Antibody mutations against a Scopulibacillus biotin/lipoyl-containing protein

The target is a biotin/lipoyl-containing protein from Scopulibacillus: MHIREIITKRWGEIEILTSPIFGTIEEVIVKGNSVKEFDPLFIIRNEQGALEKITAGLNGIIELLNVKKGDKVVPGTVLAHFKNVYFGK

The starting antibody Fv, numbered sequentially along each chain, is: VH: EVQLVESGGGLVQPGGSLRLSCAASGFTFSNYLMTWVRQAPGKGLEWVSVIFLGGKTAYADSVKGRFTISRHNSKNTLFLQMNSLRAEDTAVYYCARGKGGPYFDVWGQGTTVTVSS VL: DIQMTQSPSSLSASVGDRVTITCRASQSVDMFLNWYQQKPGKAPKLLILAASRLQTGAPSRFSGSGSGTDFTLTISSLQPEDFATYYCQQFDGPPIITFGQGTKLEIK

Folding the sequences together gives this model.
Amino acid sequence: MHIREIITKRWGEIEILTSPIFGTIEEVIVKGNSVKEFDPLFIIRNEQGALEKITAGLNGIIELLNVKKGDKVVPGTVLAHFKNVYFGK
Amino acid sequence: EVQLVESGGGLVQPGGSLRLSCAASGFTFSNYLMTWVRQAPGKGLEWVSVIFLGGKTAYADSVKGRFTISRHNSKNTLFLQMNSLRAEDTAVYYCARGKGGPYFDVWGQGTTVTVSS
Amino acid sequence: DIQMTQSPSSLSASVGDRVTITCRASQSVDMFLNWYQQKPGKAPKLLILAASRLQTGAPSRFSGSGSGTDFTLTISSLQPEDFATYYCQQFDGPPIITFGQGTKLEIK
């Protein structure tokens, strides 16, 4: 299974985790709200039909999940609202 | 049938207030990012404000502190409270939805706000 | 803040022509750019998302290309119903959402 880092965006005071690829959400892996760098968050089936594991790029807190299994996504689709927790921790 | 219908536009004096509504139907409103975009007569599109699924909001600098975006998910309605209106706020105001992001695939017909003395 | 500059500001073309409209960002917006069509008196309509993905229901004569700072919308064979104003829109950096000034396409 290919591993791909989630794209984190900061829009003013809004931090979001966004899809790096086109595809369909196969699974929402994230449990609870605490996330460490490299934690698996989602499995996305890409347009070629292959599964890609989407991993965290930063430590933080999931404030809201925006997707569920079966949702179609494009690059930039908001997967979750996020709050980065102290760099290097 | 997916629809967005704006209302609440009208003529108002500088310094006045208006509240715009955007009624949504035909989709699960609470799953969408919602935005207001305006267009002054003969001019281009200008982003005004956005509200995310969790209620976080952002505003263009030109309206920050004067306009408030809000949503009532159980009533399928988006709002824009506009205070301290100025002549440069004169525009057609559109609401639009984004599935998961600022990809605005459905727009309302617009409602006209005219700020004039 | 990121500024989006479209060229040309207006363009005249004949039915059947290949038309190219450009959009330049003041700093990279990666592929996070959309294109909209707006006909007179109507709301905008999404044509292209994520620089190059044709929106469901949009005519296949429309295509988008580019990434970073330079983006192109192409109409392969202009139809009478393509008379409209076209806007690019970024959603990568500050402010969250910025539209270009628009390109008005007129039938010659």

All structures and effects here are a structural model's predictions, plausible but untested by experiment.

What does heavy-chain G100Y do alongside light-chain R53N? The glycine hydrogen-bonds backbone to backbone with target V78, and the arginine touches target F22 and salt-bridges to E47. The mutant ranks lower than the starting design. Y100 keeps the backbone bond and adds target T77, but N53 loses the salt bridge, a likely cost.

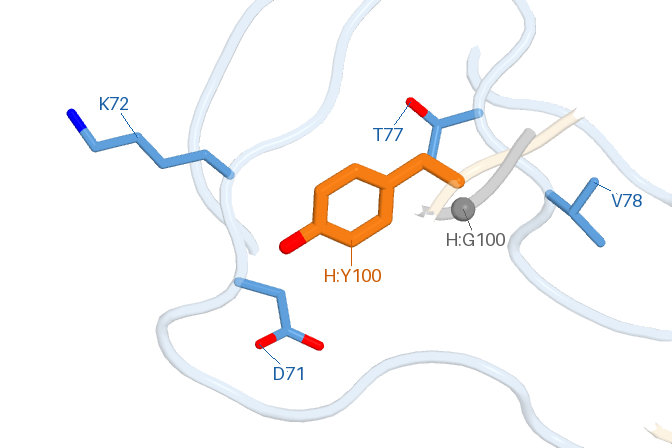
Heavy-chain G100Y, with the old residue gray, the new one orange and target residues, including T77 and V78, blue. In every panel, a dashed line is a polar contact in that particular model; the discussion ignores those that don't recur across predictions.

How does heavy-chain G54S/Y103R fare? G54 grazes target L64, while Y103 lies against target V74 and G76 and hydrogen-bonds to the P75 backbone. This is a much poorer predicted binder. S54 hydrogen-bonds to target H81 and R103 to target T77, but these polar contacts apparently cannot replace the ring's packing.

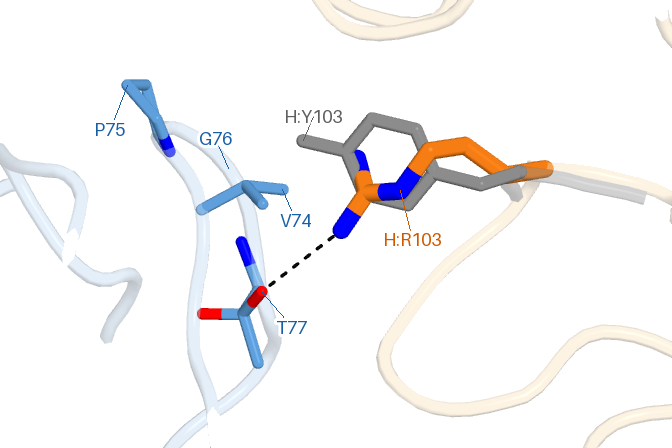
Heavy-chain Y103R with target V74, P75, G76 and T77.

What about heavy-chain F52V with light-chain D92Y? F52 contacts target W11, I14 and H81; D92 salt-bridges to target K9 and makes a backbone hydrogen bond with W11. The predicted effect is strongly positive, and this mutant becomes the incumbent. V52 retains target I14 and H81, and neighboring L53 reaches target L64. Y92 trades the salt bridge for packing and a backbone bond with target K9, whose long hydrocarbon stem may suit a ring. Neither mutation can be credited alone.

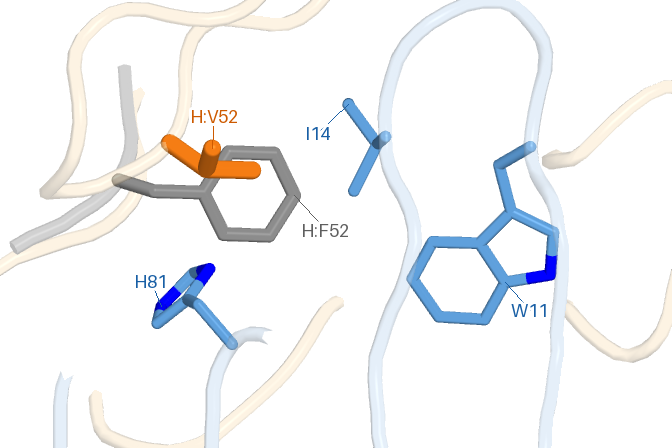
Heavy-chain F52V with target W11, I14 and H81.

What follows from heavy-chain K56M plus light-chain S52V? K56 rests on target E13 and I14 and pairs with E63, while S52 brushes target F22. The mutant is inferior to the incumbent by the score. M56 keeps the packing and light-chain V52 settles against target F22, so the missing charge pair is the probable cause.

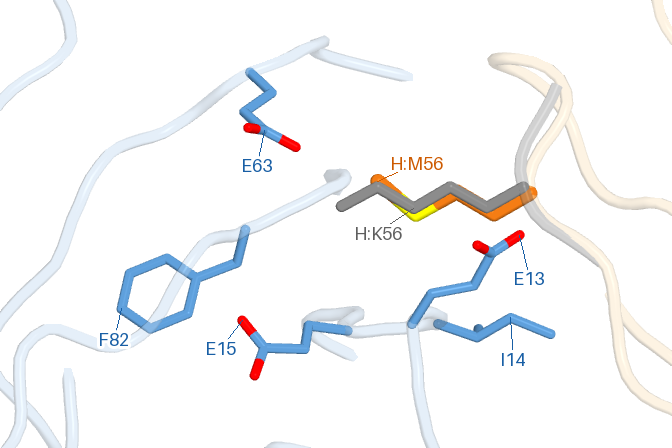
Heavy-chain K56M with target E13, I14 and E63.

Where does light-chain F91L/Y92K rank? F91 touches target G76, and Y92 lies along target K9, with backbone bonds to K9 and W11. It ranks far lower. L91 gains a backbone bond to target K9 but leaves G76, and K92 scarcely engages. Lost aromatic packing and a positive charge near the target's lysine may both contribute.

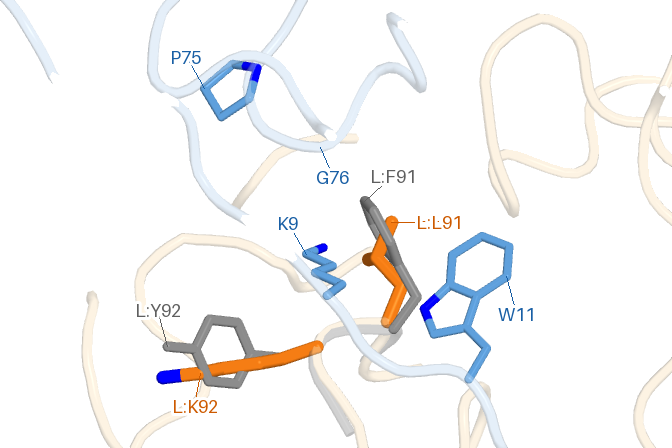
Light-chain F91L/Y92K with target K9, W11, P75 and G76.

What if heavy-chain Y103W accompanies light-chain Y92D? In the incumbent, Y103 contacts target V74 and hydrogen-bonds to T77, while Y92 engages target K9 and W11. A much weaker binder is expected. W103 covers target V74, G76 and T77 without the hydrogen bond, and D92 recovers its salt bridge at the expense of packing and backbone bonding to target K9. Either exchange could be responsible.

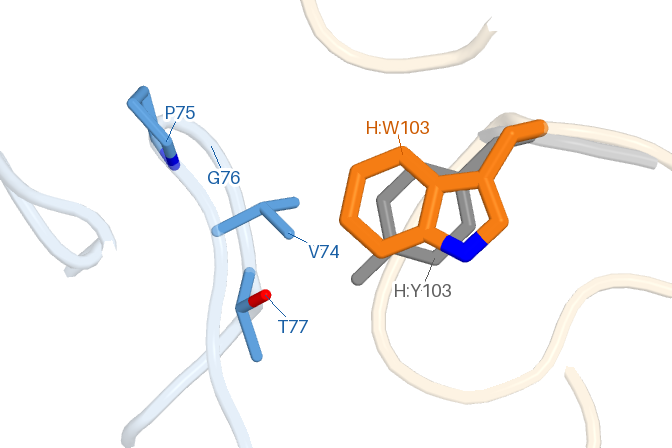
Heavy-chain Y103W with target V74, P75, G76 and T77.

How do heavy-chain V50Y and light-chain M31E compare with the incumbent? V50 just reaches target I14, and M31 sits against target F22 and P75. The predicted effect is strongly negative. Y50 meets target W11, but light-chain Y92 loses its bond there, and E31 leaves target F22. A carboxylate probably suits that nonpolar patch poorly.

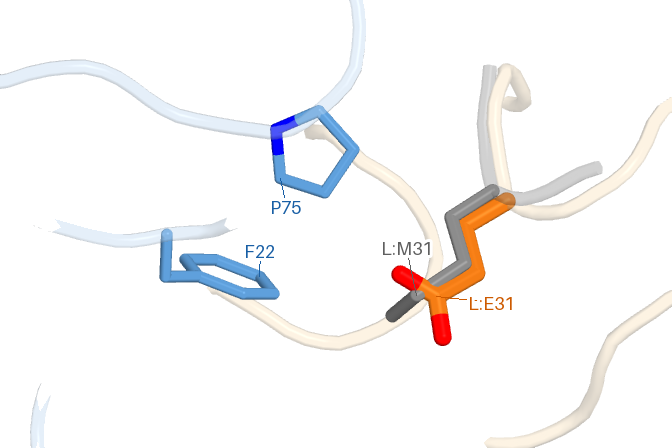
Light-chain M31E with target F22 and P75.

What happens with light-chain F91L/G93R? F91 leans on target G76, and G93 skims target K9. The mutant ranks far lower. Its binding position is too uncertain for contacts to explain why, although F91L also appeared in an earlier large drop.

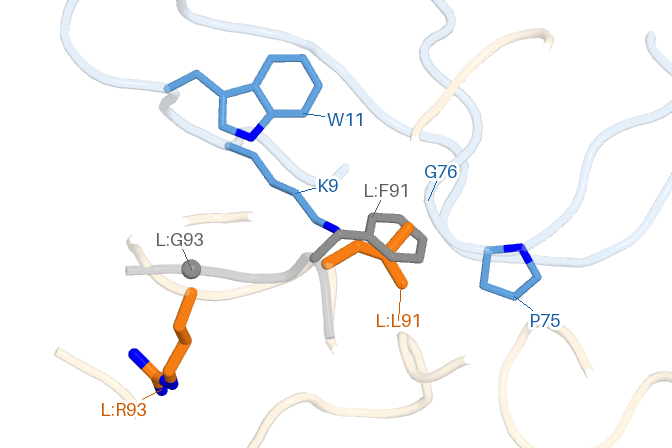
Light-chain F91L/G93R with target K9, W11, P75 and G76.

And heavy-chain P102A with light-chain R53V? P102 touches target W11, while R53 spans target F22 and E47. The result is a far poorer predicted binder. Both replacements keep their aromatic partners, but the salt bridge disappears. That loss may matter, as may loosening a loop that proline stiffened.

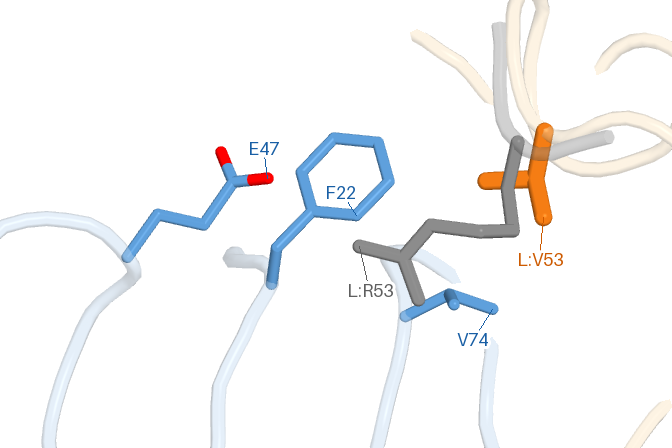
Light-chain R53V with target F22, E47 and V74.

What comes of heavy-chain A58P/Y103H? A58 lightly touches target W11 and I14, and Y103 holds target V74 and T77. By the score, the mutant is greatly inferior. P58 finds no lasting contact, H103 bonds to the target P75 backbone instead, and light-chain Y92 loses its bond to target K9. The smaller ring may fit poorly, or proline may distort its surroundings.

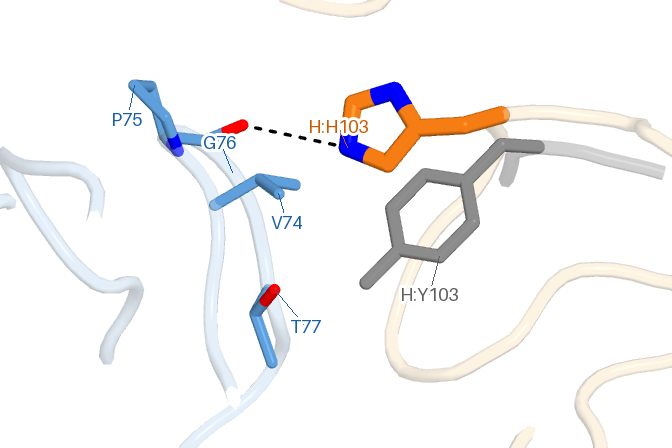
Heavy-chain Y103H with target V74, P75, G76 and T77.

How about heavy-chain Y103L with light-chain I96L? The tyrosine contacts target V74 and T77, the isoleucine target W11. This is expected to be a weaker binder. L96 preserves its contact, but L103 hardly reaches the target, and light-chain Y92 loses its bond to target W11. Leucine's lack of a ring and hydroxyl is a plausible reason.

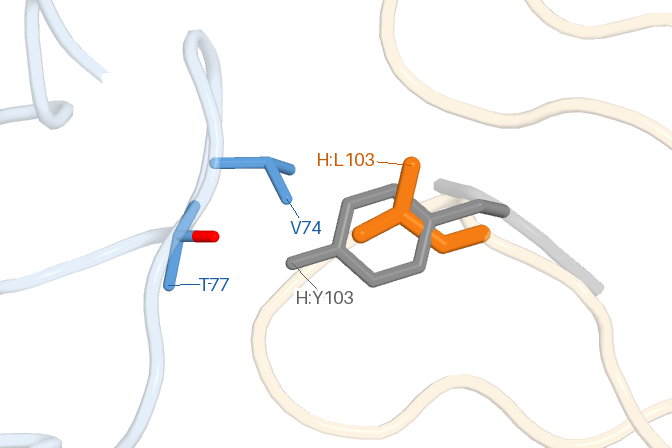
Heavy-chain Y103L with target V74 and T77.

What does light-chain R53N/Y92F change? R53 meets target F22 and E47, and Y92 meets target K9 and W11. The mutant ranks much lower. F92 reproduces the tyrosine's contacts, whereas N53 touches target F22 and V74 without a salt bridge. This points to the lost charge, though R53N came with a smaller drop earlier, so the hydroxyl may also matter.

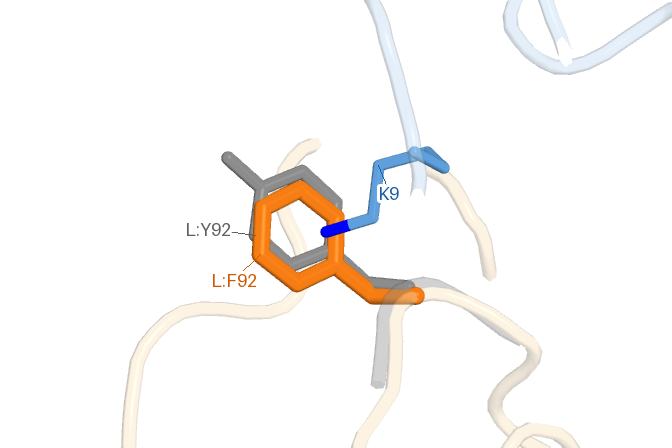
Light-chain Y92F with target K9.

How does light-chain F32W/F91Y fare? F32 contacts target I7, P75 and G76, and F91 shares target G76. It is a better predicted binder and becomes the incumbent. W32 keeps those partners and extends to target K9, W11 and T18, while Y91 adds a hydrogen bond to the target P75 backbone. The broader ring and the new hydroxyl may each help.

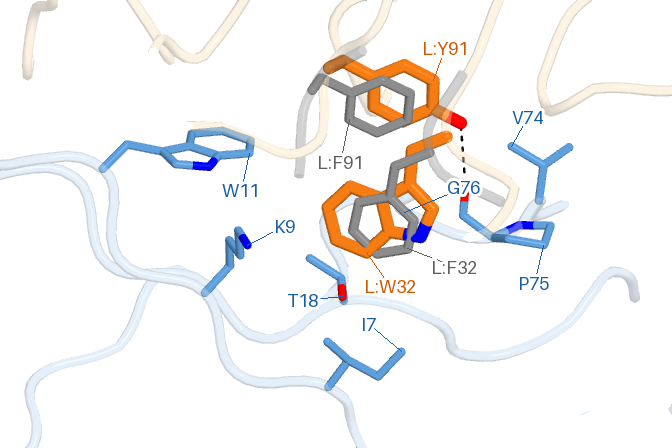
Light-chain F32W/F91Y with target I7, K9, W11, T18, P75 and G76.

What of light-chain W32T/G93Y? W32 stretches from target I7 and W11 to P75 and G76, while G93 only brushes target K9. The predicted effect is negative. Y93 gains packing against target K9 and W11, but T32 barely reaches the target, and Y92 loses its bond to target W11. The added ring apparently cannot make up for the tryptophan.

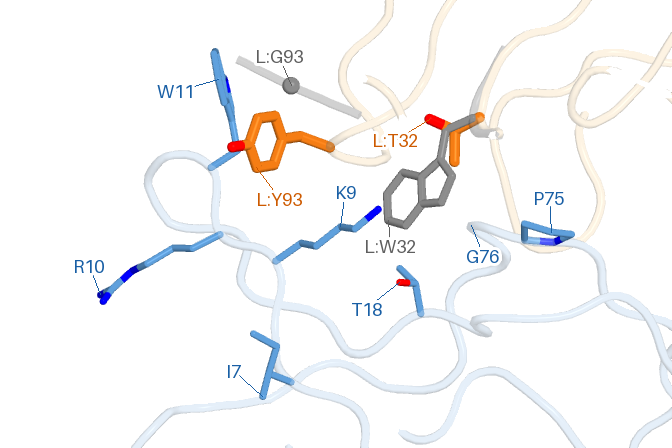
Light-chain W32T/G93Y with target I7, K9, W11, T18, P75 and G76.

What results from heavy-chain Y103A with light-chain G93A? Y103 rests on target V74 and bonds to T77, and G93 grazes target K9. A far weaker binder is expected. No reliable binding position emerges, so blaming the lost tyrosine is only an inference from earlier mutants.

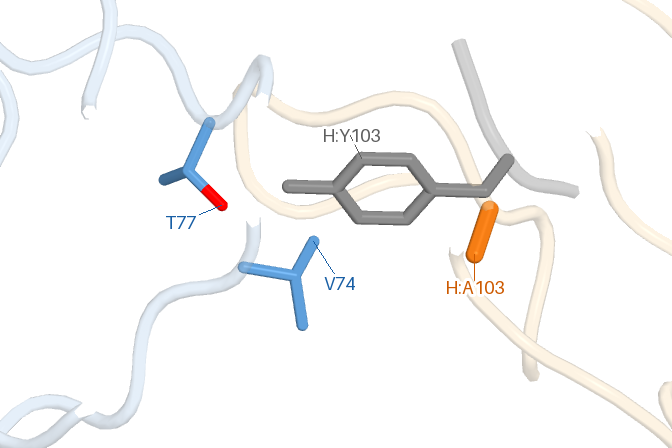
Heavy-chain Y103A with target V74 and T77.

The best design overall, ranking far above the start, carries heavy-chain F52V and light-chain F32W/F91Y/D92Y: VH: EVQLVESGGGLVQPGGSLRLSCAASGFTFSNYLMTWVRQAPGKGLEWVSVIVLGGKTAYADSVKGRFTISRHNSKNTLFLQMNSLRAEDTAVYYCARGKGGPYFDVWGQGTTVTVSS VL: DIQMTQSPSSLSASVGDRVTITCRASQSVDMWLNWYQQKPGKAPKLLILAASRLQTGAPSRFSGSGSGTDFTLTISSLQPEDFATYYCQQYYGPPIITFGQGTKLEIK

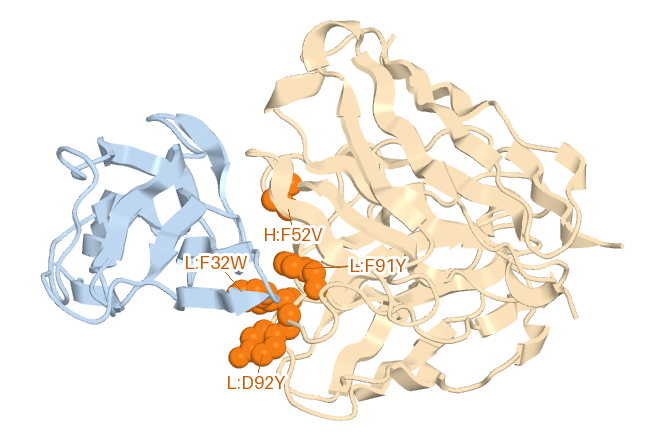
The final complex, with the target pale blue, the binder pale orange and the mutated side chains as orange spheres.

What does this target want from a binder? The predictions favor light-chain aromatics: broad W32 across the target surface around I7, W11 and P75, Y91 bonding to the target P75 backbone, and Y92 along target K9. They also favor heavy-chain Y103, combining a ring for target V74 with a hydrogen bond to T77, and compact heavy-chain V52 against target I14 and H81. Positive charge appears useful at heavy-chain K56 and light-chain R53, opposite target E63 and E47 respectively.

The predictions argue against removing those charges, replacing heavy-chain Y103, stripping the light-chain rings or making light-chain M31 acidic. Because the mutations came in pairs, each preference for a single position remains an inference.